Editing a nanobody against a DUF5082 protein

The target is a DUF5082 domain-containing protein from Bacillaceae, and the sequence used here may be a single domain of it. The binder is a nanobody (VHH).

Target sequence: MSLPYYYELLREKKEQLRRLQHCQGELQGSQQEFNYYKRLVADPQLSAATWKGMRASEFDQIRNGPMMGSYEDIIGPQFSAALGALSTKIIQIEGEIQSIRQVIANLEAEERRERERAQAAK

Starting design: QVQLVEYGGGSVQAGGYLRLSCVASGSTFDIISMGWYRQAPGKERELVASIWTSGSTNYADSVKGRFTISRDNAKNTVYLQMNSLKPEDTAVYYCAADAFYPDSSDYWGQGTQVTVSS

Modelled complex:
Amino acid sequence: MSLPYYYELLREKKEQLRRLQHCQGELQGSQQEFNYYKRLVADPQLSAATWKGMRASEFDQIRNGPMMGSYEDIIGPQFSAALGALSTKIIQIEGEIQSIRQVIANLEAEERRERERAQAAK
Amino acid sequence: QVQLVEYGGGSVQAGGYLRLSCVASGSTFDIISMGWYRQAPGKERELVASIWTSGSTNYADSVKGRFTISRDNAKNTVYLQMNSLKPEDTAVYYCAADAFYPDSSDYWGQGTQVTVSS
Repeated sequence: MSLPYYYELLREKKEQLRRLQHCQGELQGSQQEFNYYKRLVADPQLSAATWKGMRASEFDQIRNGPMMGSYEDIIGPQFSAALGALSTKIIQIEGEIQSIRQVIANLEAEERRERERAQAAK
Repeated sequence: QVQLVEYGGGSVQAGGYLRLSCVASGSTFDIISMGWYRQAPGKERELVASIWTSGSTNYADSVKGRFTISRDNAKNTVYLQMNSLKPEDTAVYYCAADAFYPDSSDYWGQGTQVTVSS
């Protein structure tokens, strides 16, 4: 494989890394928003202010009901799983970039040695 | 544009230790990895250690277990702790950074001499 091939592969892998890091930032932001909303729903002071027009039993059904439990059980683990998969892929792509840079460095060193031999033979 | 400045080189006896630091300034948000390379007289420059924004690290086989790379993101600083130094570790050590943009550019410090006497 030639240097132009590896330069292009390096560009492609760096673009993949940039996209993955952007996606990771978006998911971390969405996870933070979910955690904030979950805290607001659980906060008695904020929940009480929101539910002033309700009877206490209706409020308790919403706050502690199976719908809230199911939502938390589904959404929370999905964020963690997605962030875990992204982290694994990011580490993989970083390793690929490191390997490509090593191949490039070896090929560049070989080209320098060839130029030096040719110059010395003149 | 990123500027890199190395600190902490010098001369030590075999079995000794040194700690190198590299301070980055400028457009540091584009950096994807920082690391250390070394070049001994008559030899090719070689990767010693690197650290990525994910926290992943890589080491040359010749330094594994003796050298440790670390990062302080608040100071934009990367450190190389070099323990159990050998005469074979004698080289000019360069800090380097790789960035997203431009894709094939990297940034280099001026180098700092490390000399290990037997």

All structures and outcomes here are computed, not measured, with each edit judged by how a predictive model rates the interface. Residues are numbered sequentially along each chain, without an antibody numbering scheme.

The starting design sits against target helices. In its CDR3 loop, D98 forms salt bridges with target K14 and R101, D106 also pairs with R101, and the A99 backbone hydrogen-bonds to K14. Binder F100 lies against target L17, R18 and Q21, while I32 in CDR1 touches target K14 and L17. In CDR2, W52 covers target E94, I97 and Q98, and T53 and S54 hydrogen-bond to target Q21 and E94, respectively. Framework E44 pairs with target R112 and R113.

Each trial edits the parent, meaning the best binder so far, and is compared with it.

1. I32->L changes the side chain touching target K14 and L17, and F100->Y adds a hydroxyl to the ring against target L17, R18 and Q21. The variant ranks far worse and is dropped. It cannot be placed reliably on the target, so there are no new contacts to explain the result. Both edits look conservative, and this trial alone cannot say which is costly.

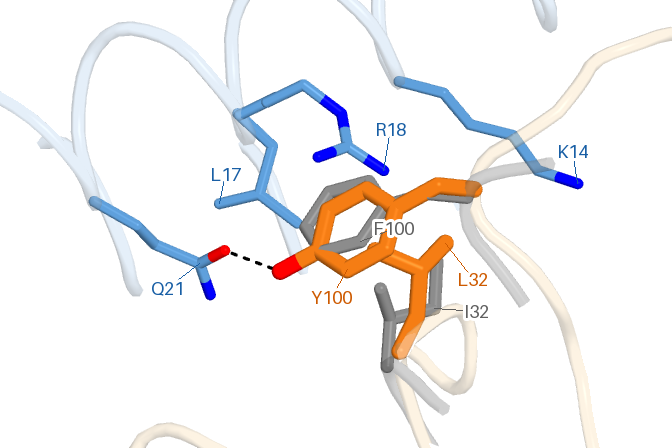
I32->L and F100->Y near target K14, L17, R18 and Q21, with old side chains gray, new ones orange and target residues blue. Each close-up shows one of several predicted models, with close polar atoms joined by dashes; the text goes by what most predictions agree on, which may be fewer bonds.

2. P102->T and D103->L alter CDR3, where the proline only grazes target K14 and the aspartate has no steady partner. This design ranks better and becomes the parent. T102 hydrogen-bonds to target K14 through both backbone and side chain, and L103 rests against target Y7 and R11. Elsewhere, binder N58 gains a hydrogen bond to target Q98, and E44 loses its salt bridge to target R113. Either edit could be responsible: threonine offers lysine a polar partner, while leucine suits an aromatic ring and the hydrocarbon stem of arginine.

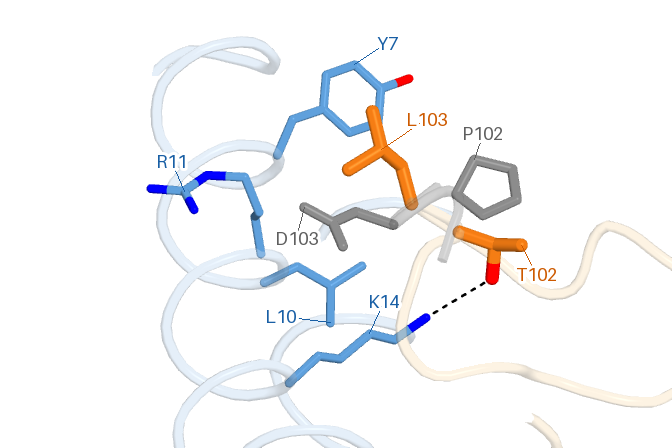
P102->T and D103->L near target Y7, L10, R11 and K14, with the old binder laid onto the new pose.

3. In CDR2, W52->F shrinks the ring on target E94 and I97, and N58->F replaces the amide bonded to target Q98. The pair ranks better, and both edits are carried forward. F52 touches target E94, I97 and Q98, and F58 lies over target G95 and Q98. Binder I32 now reaches target I97 and S50 bonds to Q98, though L103 leaves target Y7. Glycine leaves an open patch on a helix that a flat ring can cover, and the smaller ring at 52 may let the binder settle closer.

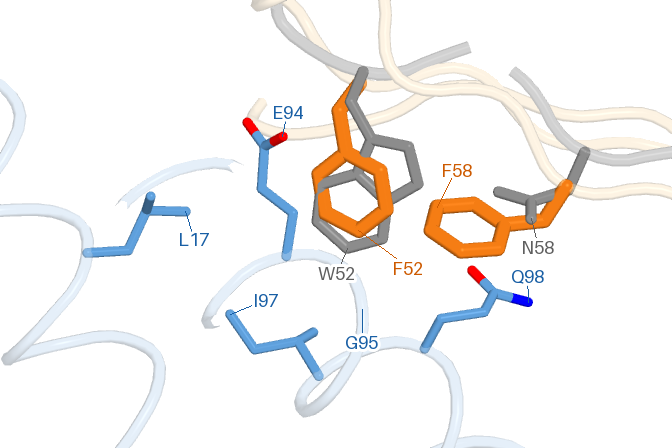
W52->F and N58->F beside target E94, G95, I97 and Q98.

4. S56->L removes a hydroxyl bonded to target E94, while A99->T enlarges a residue whose backbone bonds to target K14. The result ranks better and takes over as parent. L56 lies against target I91 and E94, and T99 keeps the backbone bond. Binder S50 loses its bond to target Q98, and F58 its contact with target G95. A side chain long enough to reach I91 is a plausible source of the gain, although the edits are not tested separately.

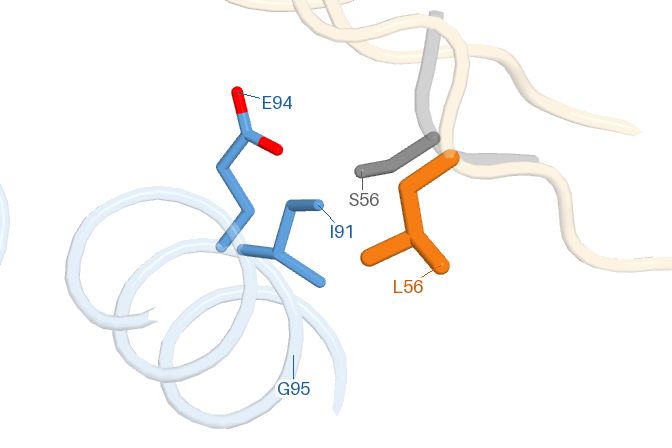
S56->L beside target I91, E94 and G95.

5. F52->N replaces the ring covering target E94, I97 and Q98, and L56->R puts a charge where leucine meets target I91 and E94. Together they rank far worse, so the parent stays. N52 only hydrogen-bonds to E94, R56 retains only I91, and binder I32 also loses target I97. Uncovering this hydrophobic residue is a likely cost, and the arginine forms no salt bridge with E94 to offset it.

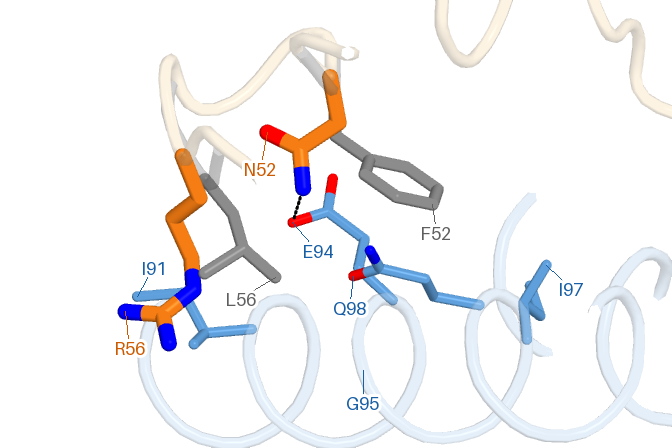
F52->N and L56->R near target I91, E94, I97 and Q98.

6. S50->D makes an acid of a serine that just brushes target Q98, and S104->T adds a methyl group against target Y7. The ranking hardly moves, and the parent is kept. D50 forms a salt bridge with target R101, and T104 stays on Y7. Binder S33 also bonds to R101, but Y37 and D106 lose their bonds to it. The arginine seems simply to exchange partners.

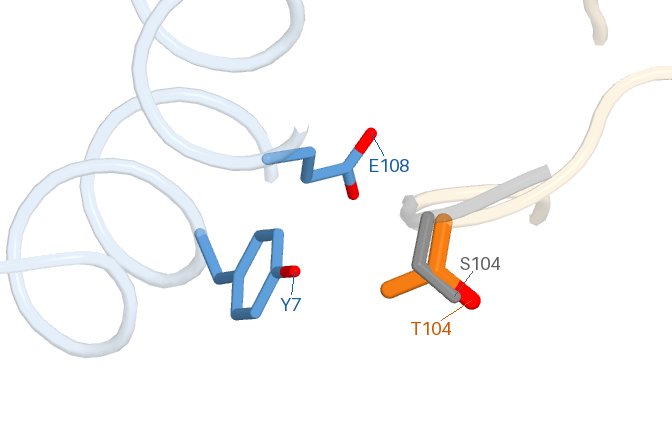
S104->T with target Y7 and E108.

7. S54->I removes the hydroxyl bonded to target E94, and T99->E adds an acid where the backbone holds target K14. This combination ranks far worse and is discarded. I54 touches target Q21 and I90 without the E94 bond, while E99 keeps its backbone bond. Other contacts shift, with binder F52 leaving target Q98 and the T102 and L103 backbones bonding to target R101. Bulk at 54 may displace the loops, though the glutamate could contribute.

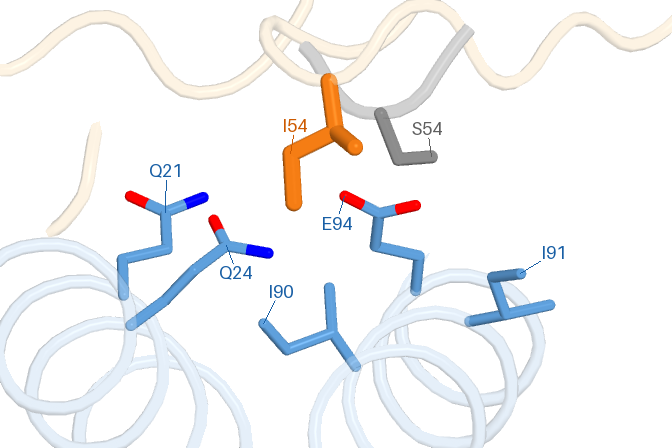
S54->I among target Q21, Q24, I90, I91 and E94.

8. T99->S trims the residue whose backbone bonds to target K14, and S104->F introduces a ring where serine touches target Y7. The variant ranks about level with the parent and is not adopted. Both contacts persist. A backbone bond needs no particular side chain, which probably explains the tolerance at 99, and the ring finds no additional partner.

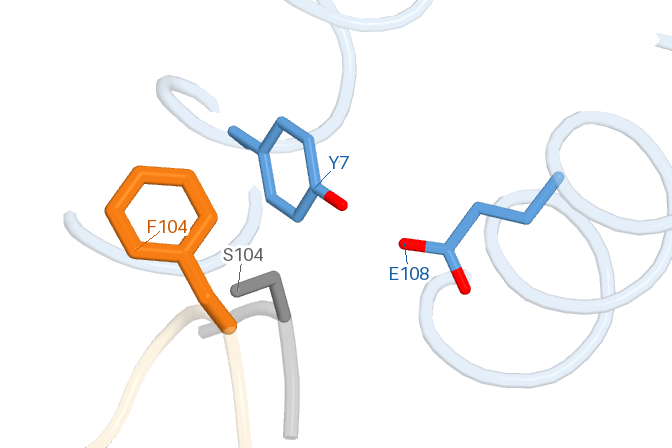
S104->F with target Y7 and E108.

9. S54->R and S104->Q lengthen two serines, the first bonded to target E94 and the second touching target Y7. The design ranks worse, leaving the parent in place. R54 hydrogen-bonds to target Q24 and S87 but merely leans on E94, while Q104 stays on Y7. Binder T53 loses its bond to target Q21, and L56 loses target I91. The arginine appears to make its new bonds at its neighbors' expense.

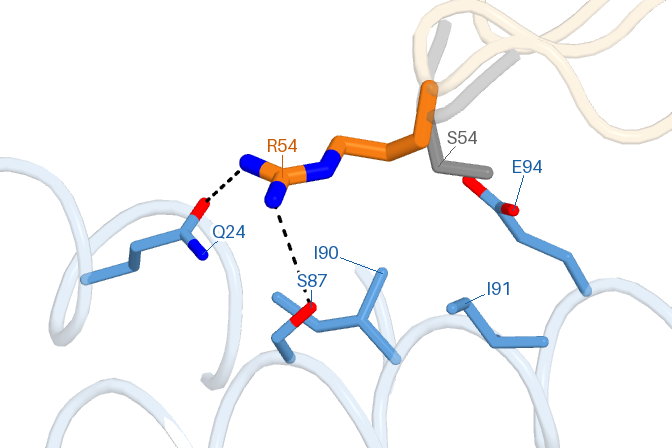
S54->R among target Q24, S87, I90, I91 and E94.

10. S54->F swaps the hydroxyl bonded to target E94 for a ring, and D98->S removes the acid bridging target K14 and R101. Ranking far worse, the variant is set aside. No dependable pose emerges, so any explanation rests on chemistry. Serine cannot balance the positive charges that aspartate does, and phenylalanine may crowd CDR2.

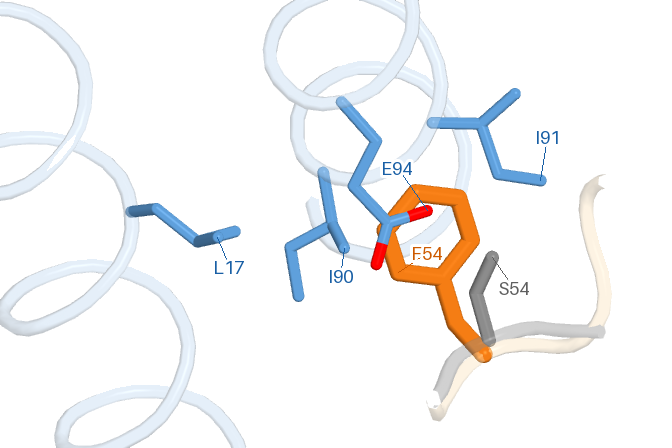
S54->F near target L17, I90, I91 and E94, with the variant laid onto the parent's pose.

11. F52->Y and F100->Y add hydroxyls to the ring on target E94, I97 and Q98 and the ring on target L17 and R18. There is no clear change in rank, and the parent remains. Y52 gains hydrogen bonds to target Q98 but loses I97, while Y100 keeps its contacts and bonds to target Q21. The new bonds may only repay the cost of taking the hydroxyls out of water. Since F100->Y is tolerated here, I32->L becomes the likelier cause of the drop in trial 1.

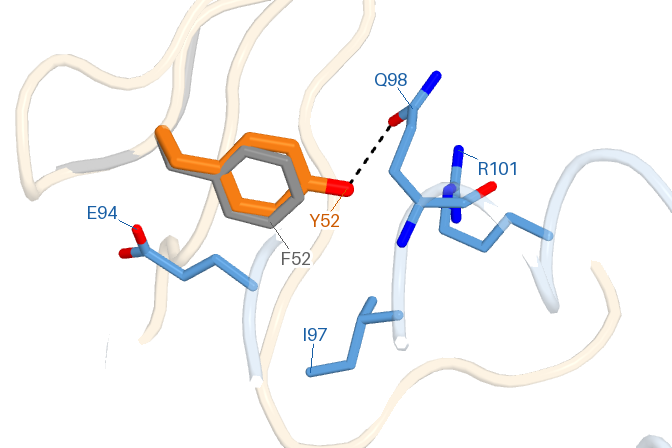
F52->Y beside target E94, I97, Q98 and R101.

12. Y101->V removes a ring that skims target R18, and S104->D places an acid at the contact with target Y7. The two rank about the same as the parent, and neither is kept. V101 is just as marginal, and D104 still touches Y7. Binder F100 gains target K14 as I32 loses target I97. Neither edited side chain seems to carry much of the interface.

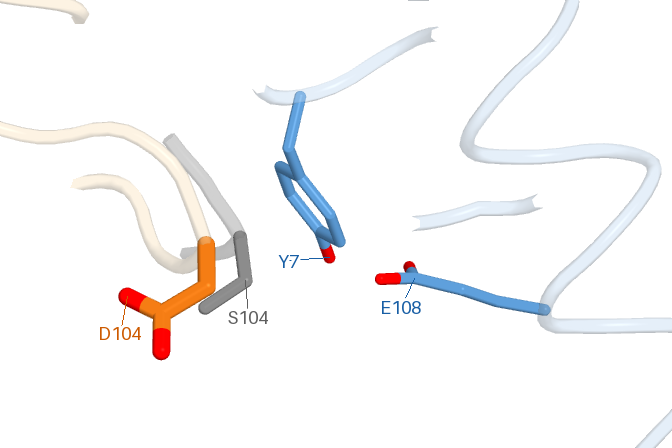
S104->D with target Y7 and E108.

13. I32->T puts a smaller, polar residue where isoleucine meets target K14, L17 and I97, and S104->K brings a positive charge to the contact with target Y7. The rank holds roughly steady, so the parent stands. T32 retains only L17, and K104 stays on Y7. Threonine branches at its beta carbon, as isoleucine does and leucine does not, so shape may matter more than hydrophobicity at 32.

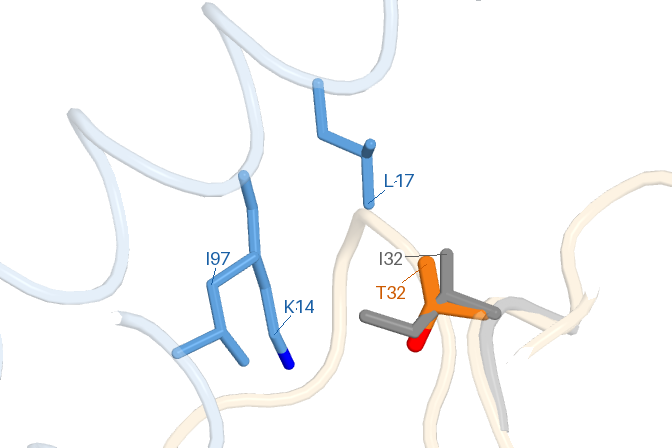
I32->T beside target K14, L17 and I97.

14. L56->Q makes the side chain on target I91 and E94 polar, and T99->D adds an acid at the backbone contact with target K14. The outcome is a near tie, with no change of parent. Q56 hydrogen-bonds to E94 and the I91 backbone, apparently making up for leucine's packing. D99 keeps the backbone bond, and this tolerance of an acid points toward S54->I as the main problem in trial 7.

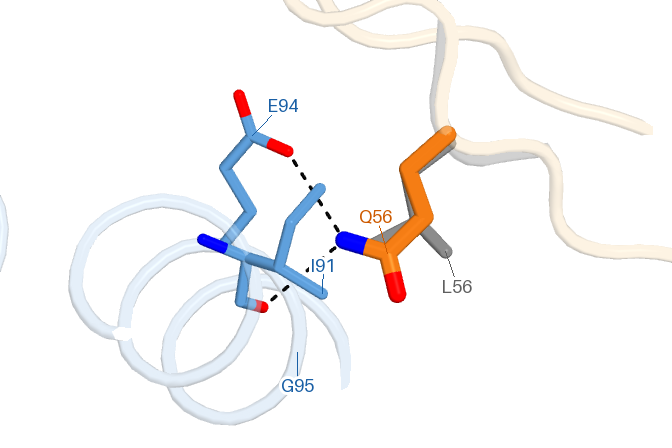
L56->Q beside target I91, E94 and G95.

15. S50->L enlarges a residue that scarcely reaches target Q98, alongside S104->T at the contact with target Y7. The design ranks much like the parent, which is retained. L50 now rests on Q98 and T104 remains on Y7. Binder Y101 settles against target R18, but Y37 loses its bond to target R101, so gains and losses may cancel.

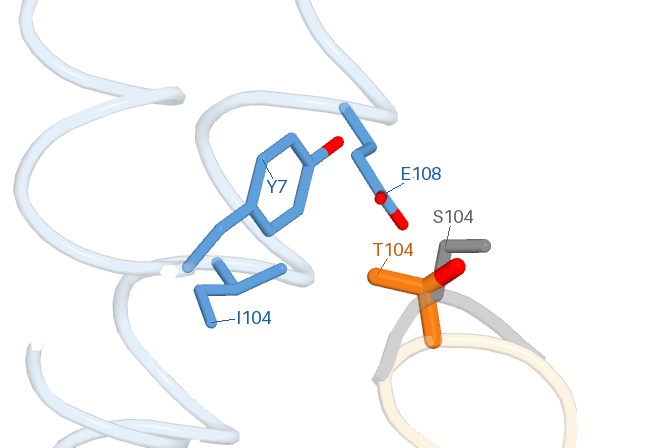
S104->T with target Y7, I104 and E108.

16. F58->Y adds a hydroxyl to the ring on target Q98, and Y101->N replaces the ring that lightly touches target R18. Neither better nor worse to any clear degree, the variant is passed over. Y58 still lies on Q98, and N101 has no lasting contact. The ring is probably what counts at 58, while the one at 101 looks dispensable.

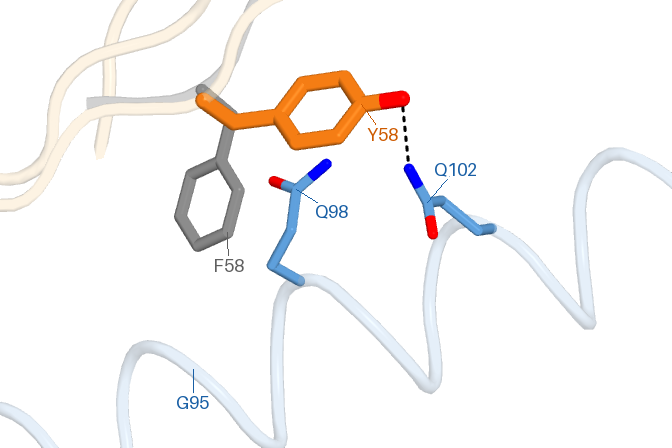
F58->Y beside target G95, Q98 and Q102.

17. F100->L removes the ring on target L17 and R18, and D106->Y gives up a salt bridge with target R101. The ranking is essentially unchanged, and the parent carries on. L100 keeps only R18, while Y106 lies against R101. Binder Y37 and T53 lose their hydrogen bonds, but T102 gains bonds to target K14 and R101. Aromatic rings pair well with arginine's flat charged group, which may help replace the salt bridge.

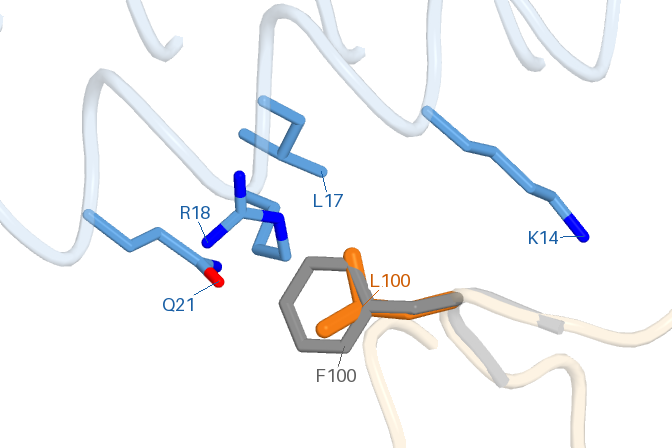
F100->L near target K14, L17, R18 and Q21.

18. L103->W enlarges a residue that touches target Y7, L10 and R11 in the parent, and D106->Y again replaces an acid paired with target R101. This variant ranks on a par with the parent and is not taken up. Of leucine's contacts, W103 keeps only L10. Binder Y106 rests on R101, and the T102 and W103 backbones bond to that arginine, suggesting that the loop adjusts without net benefit.

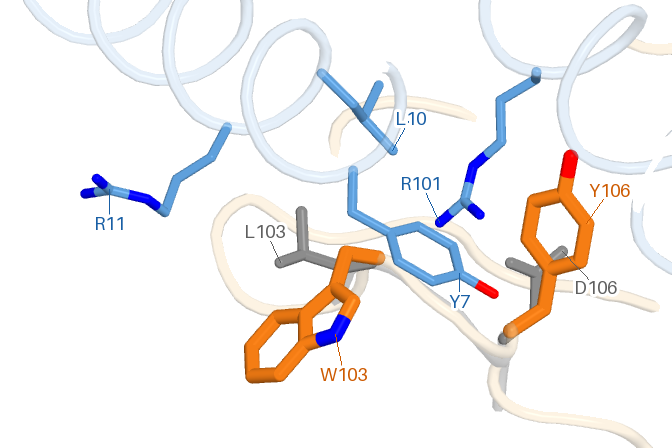
L103->W and D106->Y near target Y7, L10, R11 and R101.

19. I32->F puts a ring in place of the isoleucine on target K14, L17 and I97, and L56->T shortens the side chain on target I91 and E94. The pair ranks worse and is rejected. F32 keeps the same partners, whereas T56 bonds to E94 but no longer reaches I91. Binder L103 loses target L10, and contacts around target R101 rearrange. Crowding at 32, lost reach at 56, or both could account for the decline.

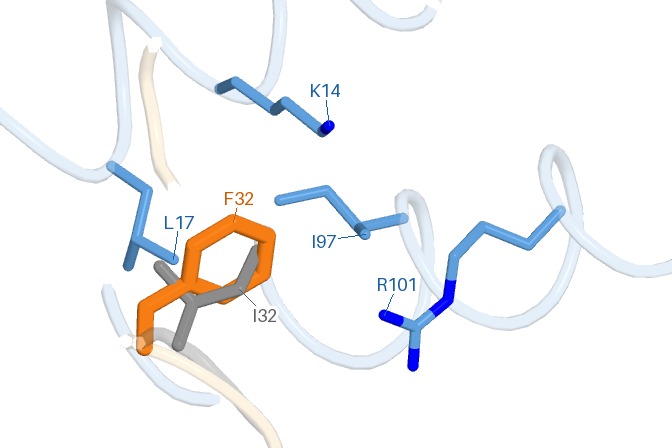
I32->F beside target K14, L17, I97 and R101.

The best design overall is the one made in trial 4, carrying W52->F, S56->L, N58->F, A99->T, P102->T and D103->L. It ranks far better than the start, and its interface is predicted with confidence.

Final design: QVQLVEYGGGSVQAGGYLRLSCVASGSTFDIISMGWYRQAPGKERELVASIFTSGLTFYADSVKGRFTISRDNAKNTVYLQMNSLKPEDTAVYYCAADTFYTLSSDYWGQGTQVTVSS

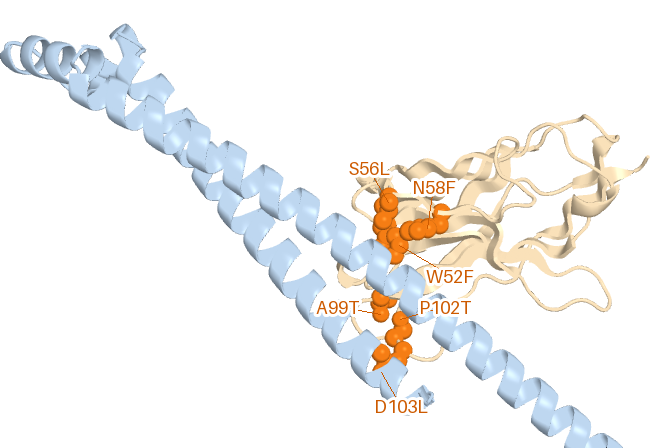
The whole final complex, with the target pale blue, the binder pale orange and side chains that differ from the start as orange spheres.

For this target, the predictions favor a binder that covers the nonpolar parts of the helices while giving target K14 and R101 polar partners. In CDR2, that means a phenylalanine or tyrosine at 52 and 58, along the target stretch from E94 to Q98, and an uncharged side chain at 56 long enough to reach target I91, such as leucine or glutamine. Position 54 is best left as serine, bonded to target E94. In CDR1, a beta-branched isoleucine or threonine at 32 suits target L17.

In CDR3, the favored arrangement has D98 between target K14 and R101, backbone bonds from 99 and T102 to K14, and hydrophobic or aromatic residues at 100 and 103, near target R18 and L10. Position 106 can meet target R101 with either aspartate or tyrosine. Binder positions 50, 99, 101 and 104 accept varied side chains with no further predicted gain.

The changes to avoid are bulk at 54, leucine or phenylalanine at 32, loss of the ring at 52 or the acid at 98, and arginine or threonine at 56. Because all edits come in pairs, these cautions are inferences, with the firmest at 54, where every variant with a larger residue ranks worse or far worse.